# Fitting a minibinder to a Microviridae nonstructural protein

An arginine, with a long greasy stem and a positively charged tip, stands out on the surface of this nonstructural protein from unclassified Microviridae. Around it lie serines, hydrophobic side chains and an acidic loop. Our binder is a helical protein of 72 residues. Its structures and every change in binding described here come from prediction, with nothing measured.

The target sequence: MKFLYSVKDSKAGCFVSFVVGDSDSVIQRGFISSMLGDSDLSNFPQDFDLYCLGSVNPITGFLEPLITPRLICSGFDAKSLALNLVSSAAASGLHQAGGVSSTPEEGV

The starting binder: SLEELAKEVDEMFVGIFDFLLFDGPTEEDFEEILAFVEKEIAEAPSERIRRKFQKSYKVVKAIFENWKKANQ

Folding the sequences together gives this model.
């Protein structure tokens, strides 16, 4: 099962990008990482929010929309977390060399 | 076009930042990425593209300094 995600631009009053992904966490990582760039998204994060719109069956192609788009992460929170990750390993769960990892056993 | 190139640069750096923040990079990975970005700054086709690489260079350097502290 795949899911449809999109970023809502609150100033434009519309959803402005669309992506199919495997999970909220995978897509949220990309949203957080995009806040470090040089774009309208990263420069005005308060205007953008990440949503899940529904599910996509990759075998049948059937779309099943949510009754209401579900907020995953605000742009403001994503920007704050991105900046914390740059300046501190503790916020991201990153590990020092030779330490114990707090992430799952896989680094994806 | 310059607009298409700018978008491609943005998308590339989303992938680079995702890798550097979440995928356990080595010191060699950081050095290779910094060298790549330095080359792109020198060869940038416009001031807009150069500034995008320069901003991203500062971000990669900041992540690397934090990474070095965590691994020292």
């Amino acid at each position: 099962m795949k899911f449809l995600y999109s970023v809502k631009d609150s100033k434009a009053g519309c959803f402005v990008s669309f992506v199919v992904g495997d999970s909220d966490s995978v897509i949220q990582r990309g949203f957080i990482s995009s806040m470090l760039g040089d774009s309208d998204l990263s420069n005005f994060p308060q205007d953008f929010d990440l949503y899940c719109l529904g599910s996509v069956n990759p075998i049948t192609g059937f779309l099943e929309p949510l009754i209401t788009p579900r907020l995953i992460c605000s742009g403001f929170d994503a920007k704050s977390l991105a900046l914390n990750l740059v300046s501190s390993a503790a916020a991201s769960g990153l590990h020092q060399a030779g330490g114990v990892s707090s992430t799952p056993e896989e680094g994806v | 076009s310059l607009e298409e190139l700018a978008k491609e640069v943005d998308e590339m750096f989303v992938g680079i930042f995702d890798f550097l923040l979440f995928d356990g990079p080595t010191e060699e990975d950081f050095e290779e990425i910094l060298a790549f970005v330095e080359k792109e700054i020198a060869e940038a086709p416009s001031e807009r593209i150069r500034r995008k690489f320069q901003k991203s260079y500062k971000v990669v350097k900041a992540i690397f300094e934090n990474w070095k502290k965590a691994n020292q």

That arginine is the target's Arg29. The binder's first helix brings Asp18 and Phe22 up to it, and Asp23 joins them from the following loop. The binder's third helix reaches the target's Leu36, Asp38 and Val86. Each variant is built on the best design so far and compared with it.

## The first helix and the target's Arg29 to Leu36 stretch

What happens with F17A in the binder's first helix and A70G near the end of its third? The modelled interface deteriorates. Phe17 rests against the target's Leu36, whereas alanine only grazes Ser33, and Gly70 loses a faint touch on the target's His95. The binder shifts: its Phe13 meets Leu36 and Gly37 and its Lys52 pairs with Asp38, but its Val14 leaves Gly30 and its Ile63 leaves Val86. Losing the ring is a plausible cause, though glycine may also loosen the helix.

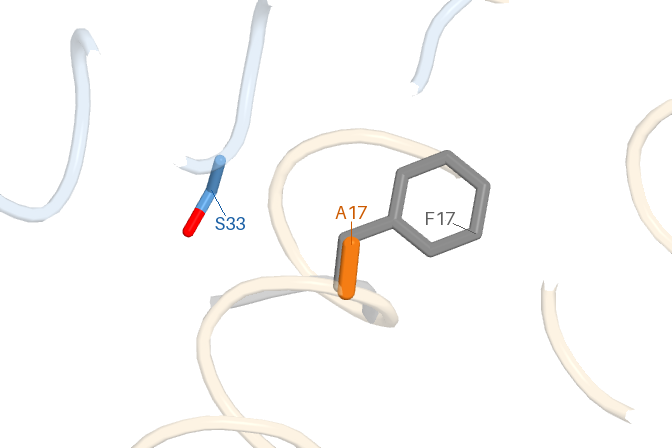
F17A near the target's Ser33, with the old binder laid onto the new pose, the old side chain in gray, the new one in orange and the target in blue. Here and below, any dashes link polar atoms that lie close in one sampled model; the text goes by what most predictions agree on, which may be fewer bonds.

How does D18F fare on its own? It brings a large predicted loss. The binder's Asp18 forms a salt bridge with the target's Arg29 and a backbone hydrogen bond to Ser33; with phenylalanine, the binder cannot be placed reliably. The ring may be hard to accommodate in this starting arrangement, but there is no trustworthy structure to confirm that.

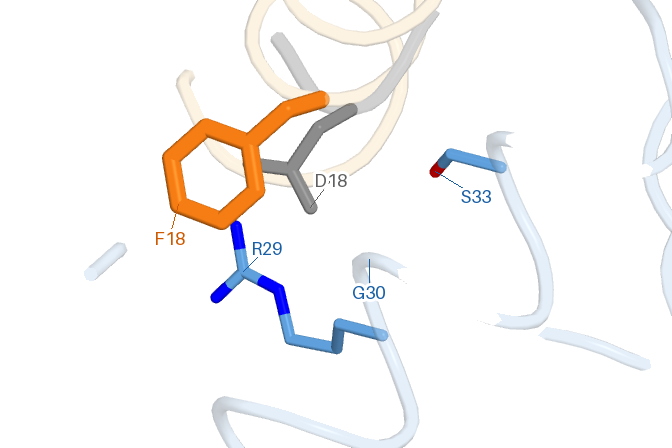
D18F laid onto the earlier pose, beside the target's Arg29, Gly30 and Ser33.

What about glycine there, D18G, together with K55P in the third helix? The pair is strongly disfavored by the calculation, and the binding position becomes uncertain. Both replacements remove a salt bridge, since the binder's Lys55 lies along the target's Asp38 and pairs with its charge. Glycine and proline also tend to destabilize helices, so either could be responsible.

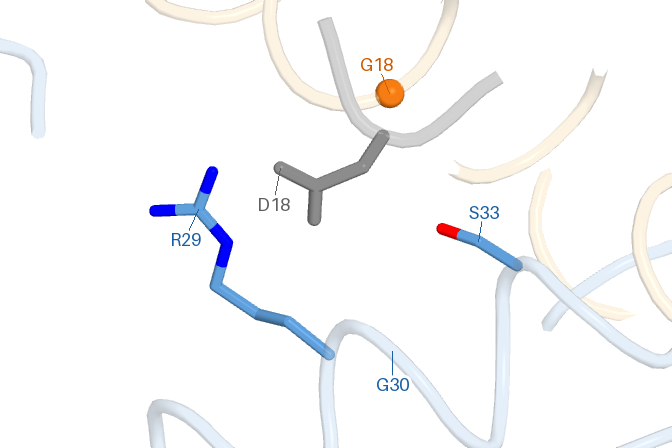
D18G laid onto the earlier pose, with the target's Arg29, Gly30 and Ser33.

Do two conservative replacements in the first helix, D10E and F17L, make a difference? Predicted affinity falls steeply, and no dependable complex emerges. The binder's Asp10 only brushes the target's Asp38 and Ser39, while Phe17 covers Leu36. Leucine may be a poor substitute for that broad ring, or the longer glutamate may bring its negative charge too near Asp38.

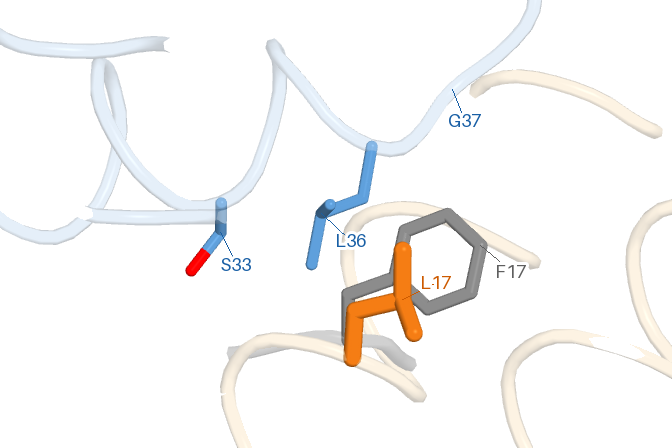
F17L with the target's Ser33, Leu36 and Gly37.

## Around the target's Leu85, Val86 and Asp38

What does I63E do in the third helix? It is expected to reduce affinity sharply. The binder's Ile63 nestles against the target's Val86, and the glutamate variant has no well-defined placement. A likely reason is that a carboxylate pays heavily to shed its water and gets nothing back from a valine.

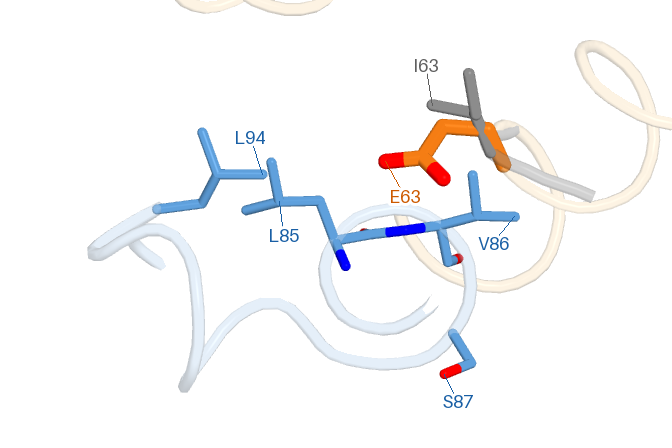
I63E laid onto the earlier pose, near the target's Leu85, Val86, Ser87 and Leu94.

And F22Q, at the end of the first helix, paired with K52R in the third? The modelled interface deteriorates badly, leaving the binder's position in doubt. Its Phe22 lies against both Arg29 and Leu85 of the target, and its Lys52 hydrogen-bonds to the backbone of Asp38. Arginine keeps the lysine's charge, while glutamine gives up a large hydrophobic face. That makes F22Q the likelier culprit, although the two are not separated here.

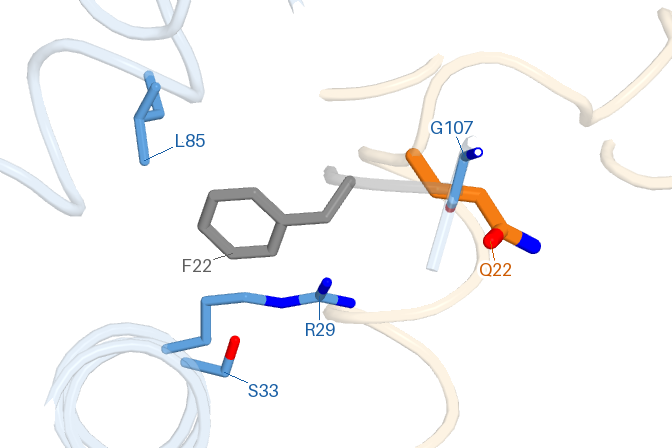
F22Q laid onto the earlier pose, among the target's Arg29, Ser33, Leu85 and Gly107.

Where do K52N and A70I, both in the third helix, take the design? The result is a predicted loss. The shorter Asn52 gives up the hydrogen bond to the backbone of the target's Asp38, and Ile70 lacks even alanine's glancing contact with His95. The binder also moves, drawing its Val14 away from the target's Gly30. Lysine's reach and charge may matter beside the acidic loop, but A70I could share the blame.

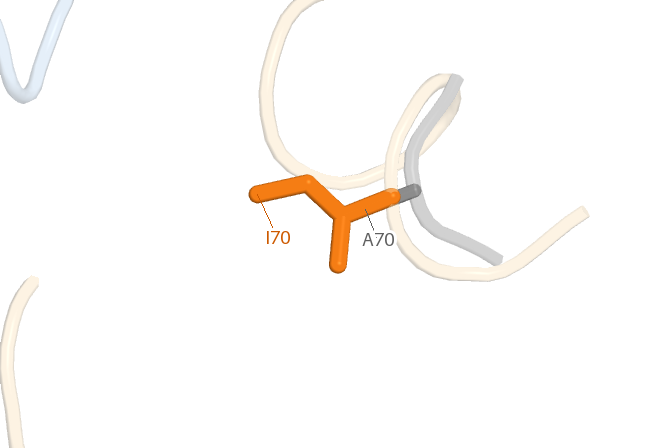
A70I with the old binder laid onto the new pose, and no target residue near enough to draw.

What is the effect of A62P, also in the third helix? Predicted affinity drops a long way. The binder's Ala62 only skims the target's Val86, yet with proline no credible complex is found. Proline cannot donate the backbone hydrogen bond a helix needs, so it probably distorts the segment that also carries the binder's Val59 and Ile63.

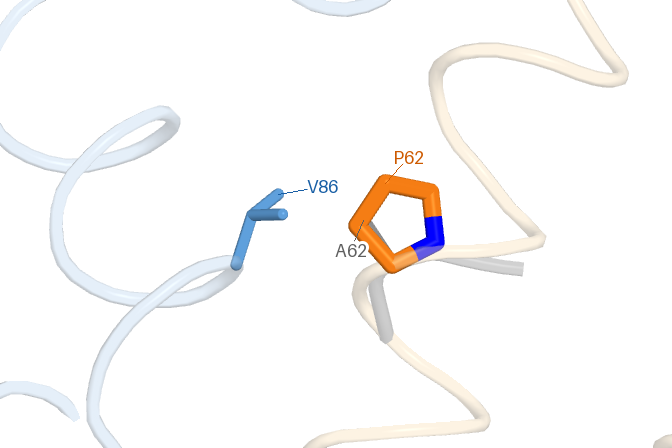
A62P laid onto the earlier pose, opposite the target's Val86.

How does leucine do at the same spot, as A62L? The modelled interface improves. Leu62 settles against the target's Val86, which alanine hardly reaches, and a shift in pose brings the binder's Leu21 onto that valine too. Leucine suits a helix and seems to fill spare room beside a hydrophobic partner. A62L is carried forward, and this variant becomes the best design so far.

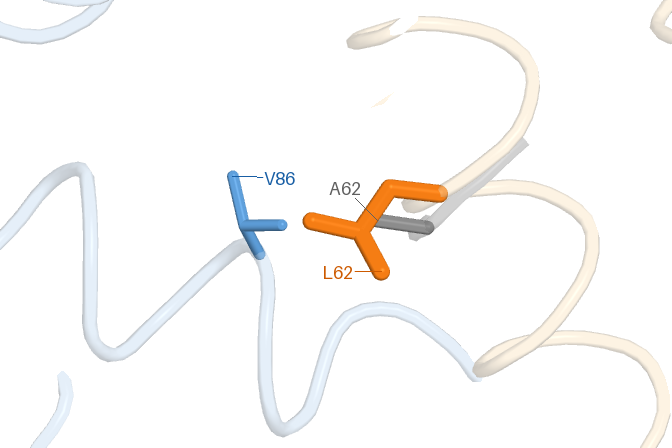
A62L beside the target's Val86.

## The first helix and the loop after it

What follows from L21I in the first helix and D23L in the loop? Together they give a large predicted loss, with no reliable binding arrangement. In the best design so far, Leu21 touches the target's Leu36, Leu85 and Val86, and Asp23 forms a salt bridge with Arg29. Isoleucine branches closer to the backbone and may fit that hollow poorly, while Leu23 cannot pair with a charge. Their shares of the loss are unknown.

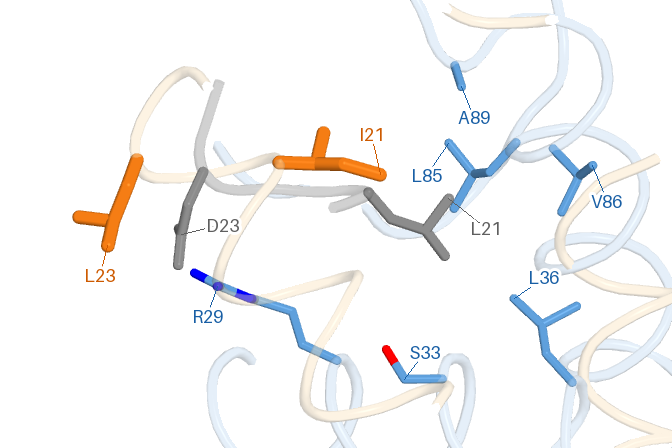
L21I and D23L laid onto the earlier pose, with the target's Arg29, Ser33, Leu36, Leu85, Val86 and Ala89.

What does F22A do alone? It is heavily disfavored by the calculation, which no longer places the binder with any certainty. A methyl group cannot span the target's Arg29 and Leu85 as the ring does. With only one replacement made, this is direct evidence that the modelled interface depends on Phe22.

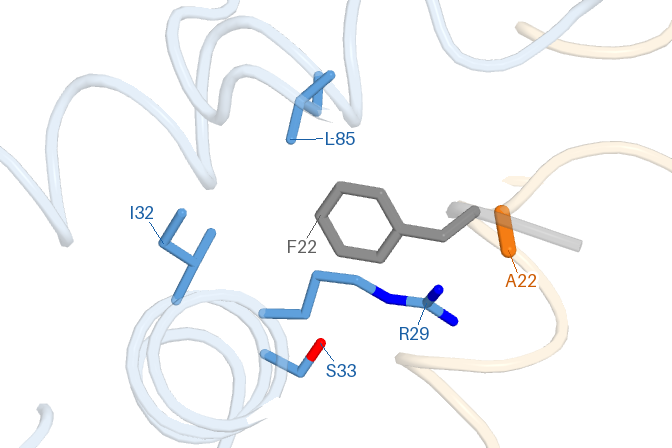
F22A laid onto the earlier pose, near the target's Arg29, Ile32, Ser33 and Leu85.

How do V14A and D18N, one helical turn apart, work together? They are expected to enhance affinity. The pose shifts, with Ala14 keeping valine's contact with the target's Ser34 but dropping Gly30. Asn18 retains the backbone hydrogen bond to Ser33 and gives up the salt bridge to Arg29, which the binder's Asp23 still engages.

Lost contacts do not explain a gain. Perhaps the smaller residue lets the helices sit more comfortably, or a neutral amide is easier to bury. Neither replacement can be credited alone, and both join Leu62 in the best design so far.

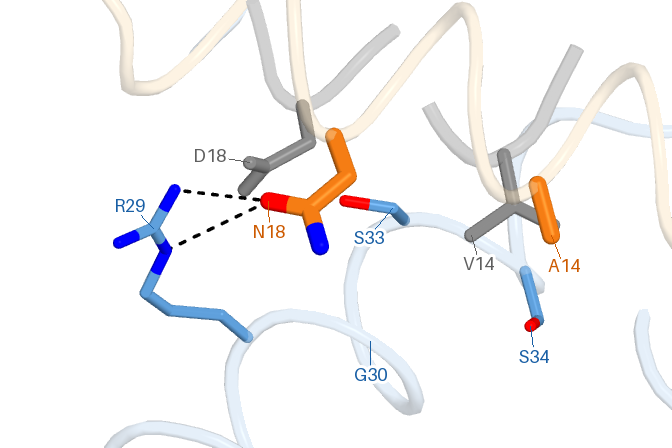
V14A and D18N facing the target's Arg29, Gly30, Ser33 and Ser34.

What comes of combining F22G in the first helix with L62I in the third? Predicted affinity falls drastically, and the complex is left unresolved. Glycine removes the ring that lies on the target's Arg29 and Leu85, while isoleucine reshapes the side chain facing Val86. Given the F22A result, the missing ring could account for everything, so we learn little about Ile62.

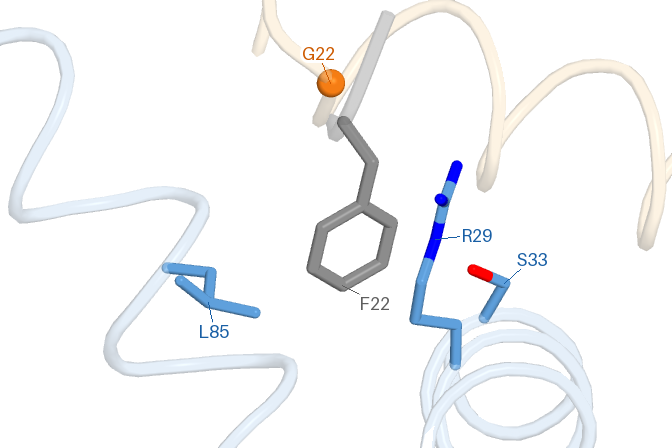
F22G laid onto the earlier pose, by the target's Arg29, Ser33 and Leu85.

How does the first helix respond to A14L? The replacement gives a predicted loss. Leu14 touches the target's Gly30 and Ser33 as well as Ser34, and in the shifted pose the binder's Phe22 reaches Ile32. However, the binder's Lys52 loses its hydrogen bond to the backbone of Asp38. The extra bulk may push the binder out of its preferred seat, at a cost the added contacts do not repay.

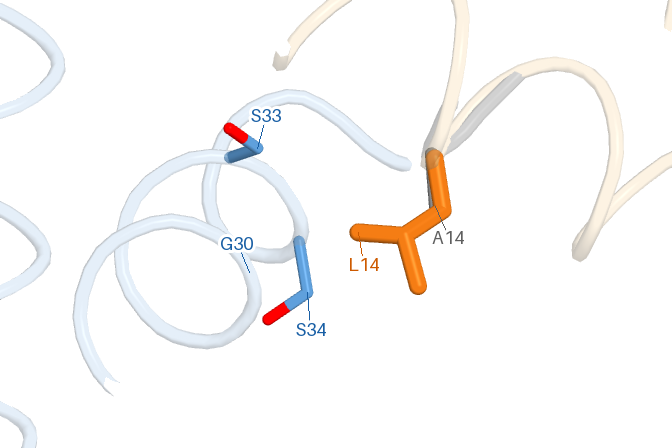
A14L with the old binder laid onto the new pose, against the target's Gly30, Ser33 and Ser34.

## The faces of both helices

What do N18W in the first helix and N66F in the third contribute? The modelled interface deteriorates. Trp18 spreads over the target's Val26, Arg29 and Gly30 and keeps the backbone bond to Ser33, but the binder's Asp23 loses its salt bridge with Arg29. Meanwhile, Asn66, which hydrogen-bonds to the backbone of the target's Val86 and touches Ala89, gives way to a ring lying on Val86 and Ser87. The new packing apparently does not make up for the lost polar contacts, though either replacement could dominate.

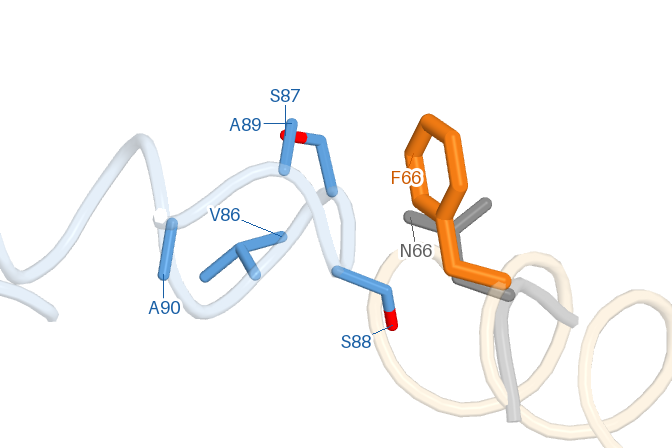
N66F beside the target's Val86, Ser87, Ser88, Ala89 and Ala90.

And N18Y with A70V, toward the binder's far end? Predicted affinity is essentially unchanged, so neither is kept. Tyr18 leans on the target's Arg29 and Gly30 and preserves the bond to Ser33, while the binder's Asp23 again loses its salt bridge. Val70 rests on the target's Ala89, where alanine only grazes Ala89 and Ser92. Gains and losses may cancel. A ring can evidently fit at position 18, so the earlier D18F result may reflect the starting design, which lacked Ala14 and Leu62.

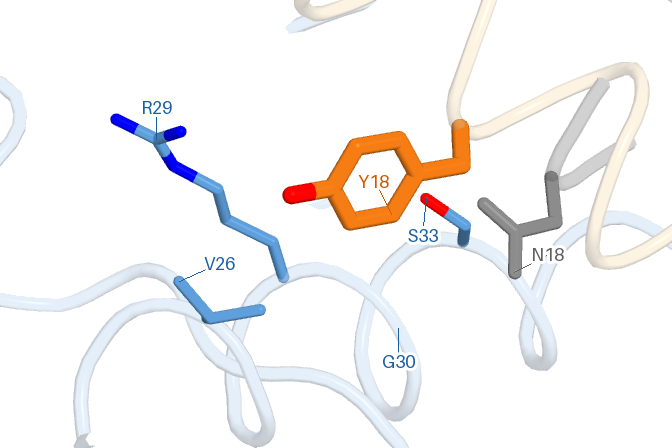
N18Y with the target's Val26, Arg29, Gly30 and Ser33.

What does I63V change in the third helix? The calculation rates it about level with the best design so far, which stays as it is. Valine meets the target's Val86 just as isoleucine does. Set beside I63E, this suggests that hydrophobic character matters more here than exact size.

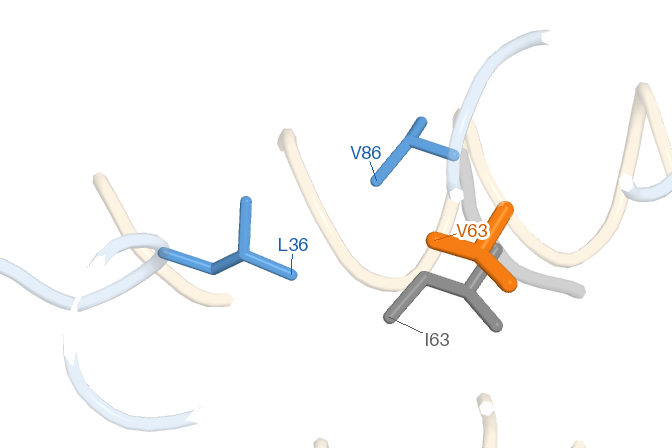
I63V near the target's Leu36 and Val86.

## What this target wants from a binder

The best design overall carries V14A, D18N and A62L. It shows a large predicted gain over the start, and its interface is modelled with confidence.

Its sequence: SLEELAKEVDEMFAGIFNFLLFDGPTEEDFEEILAFVEKEIAEAPSERIRRKFQKSYKVVKLIFENWKKANQ

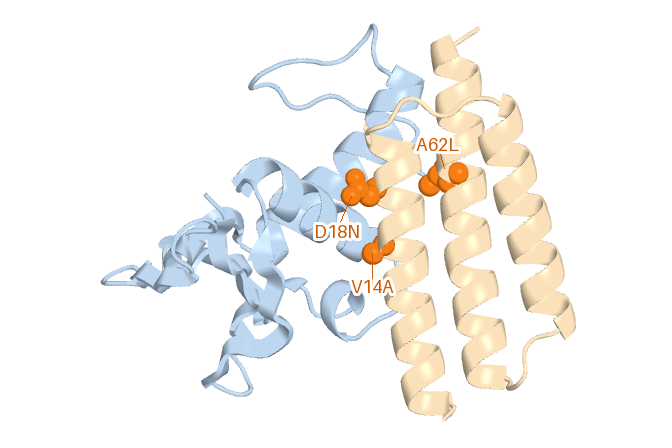
The final complex, with the target in pale blue, the binder in pale orange and the side chains that differ from the start as orange spheres.

The predictions favor a hydrophobic center. The binder's Phe22 should span the target's Arg29 and Leu85, with Leu62 and either isoleucine or valine at position 63 against Val86. Phe17 and Val59 cover the target's Leu36, and Leu21 meets Leu85, although none of these is tested alone.

Facing the target's Ser33 and Ser34, the favored pairing is a small Ala14 and a neutral Asn18. Polar side chains complete the modelled rim: the binder's Asp23 pairs with the target's Arg29, Lys52 and Lys55 engage Asp38, and Asn66 bonds to the backbone of Val86. Evidence for keeping these comes mainly from variants with two replacements.

The calculations argue against removing the ring at binder position 22, placing a negative charge at 63, putting proline in the third helix, or crowding position 14 with leucine. Aromatic residues at 18 bring no predicted gain in the variants tried. Extra bulk is clearly favored only at position 62, where leucine reaches the target's Val86.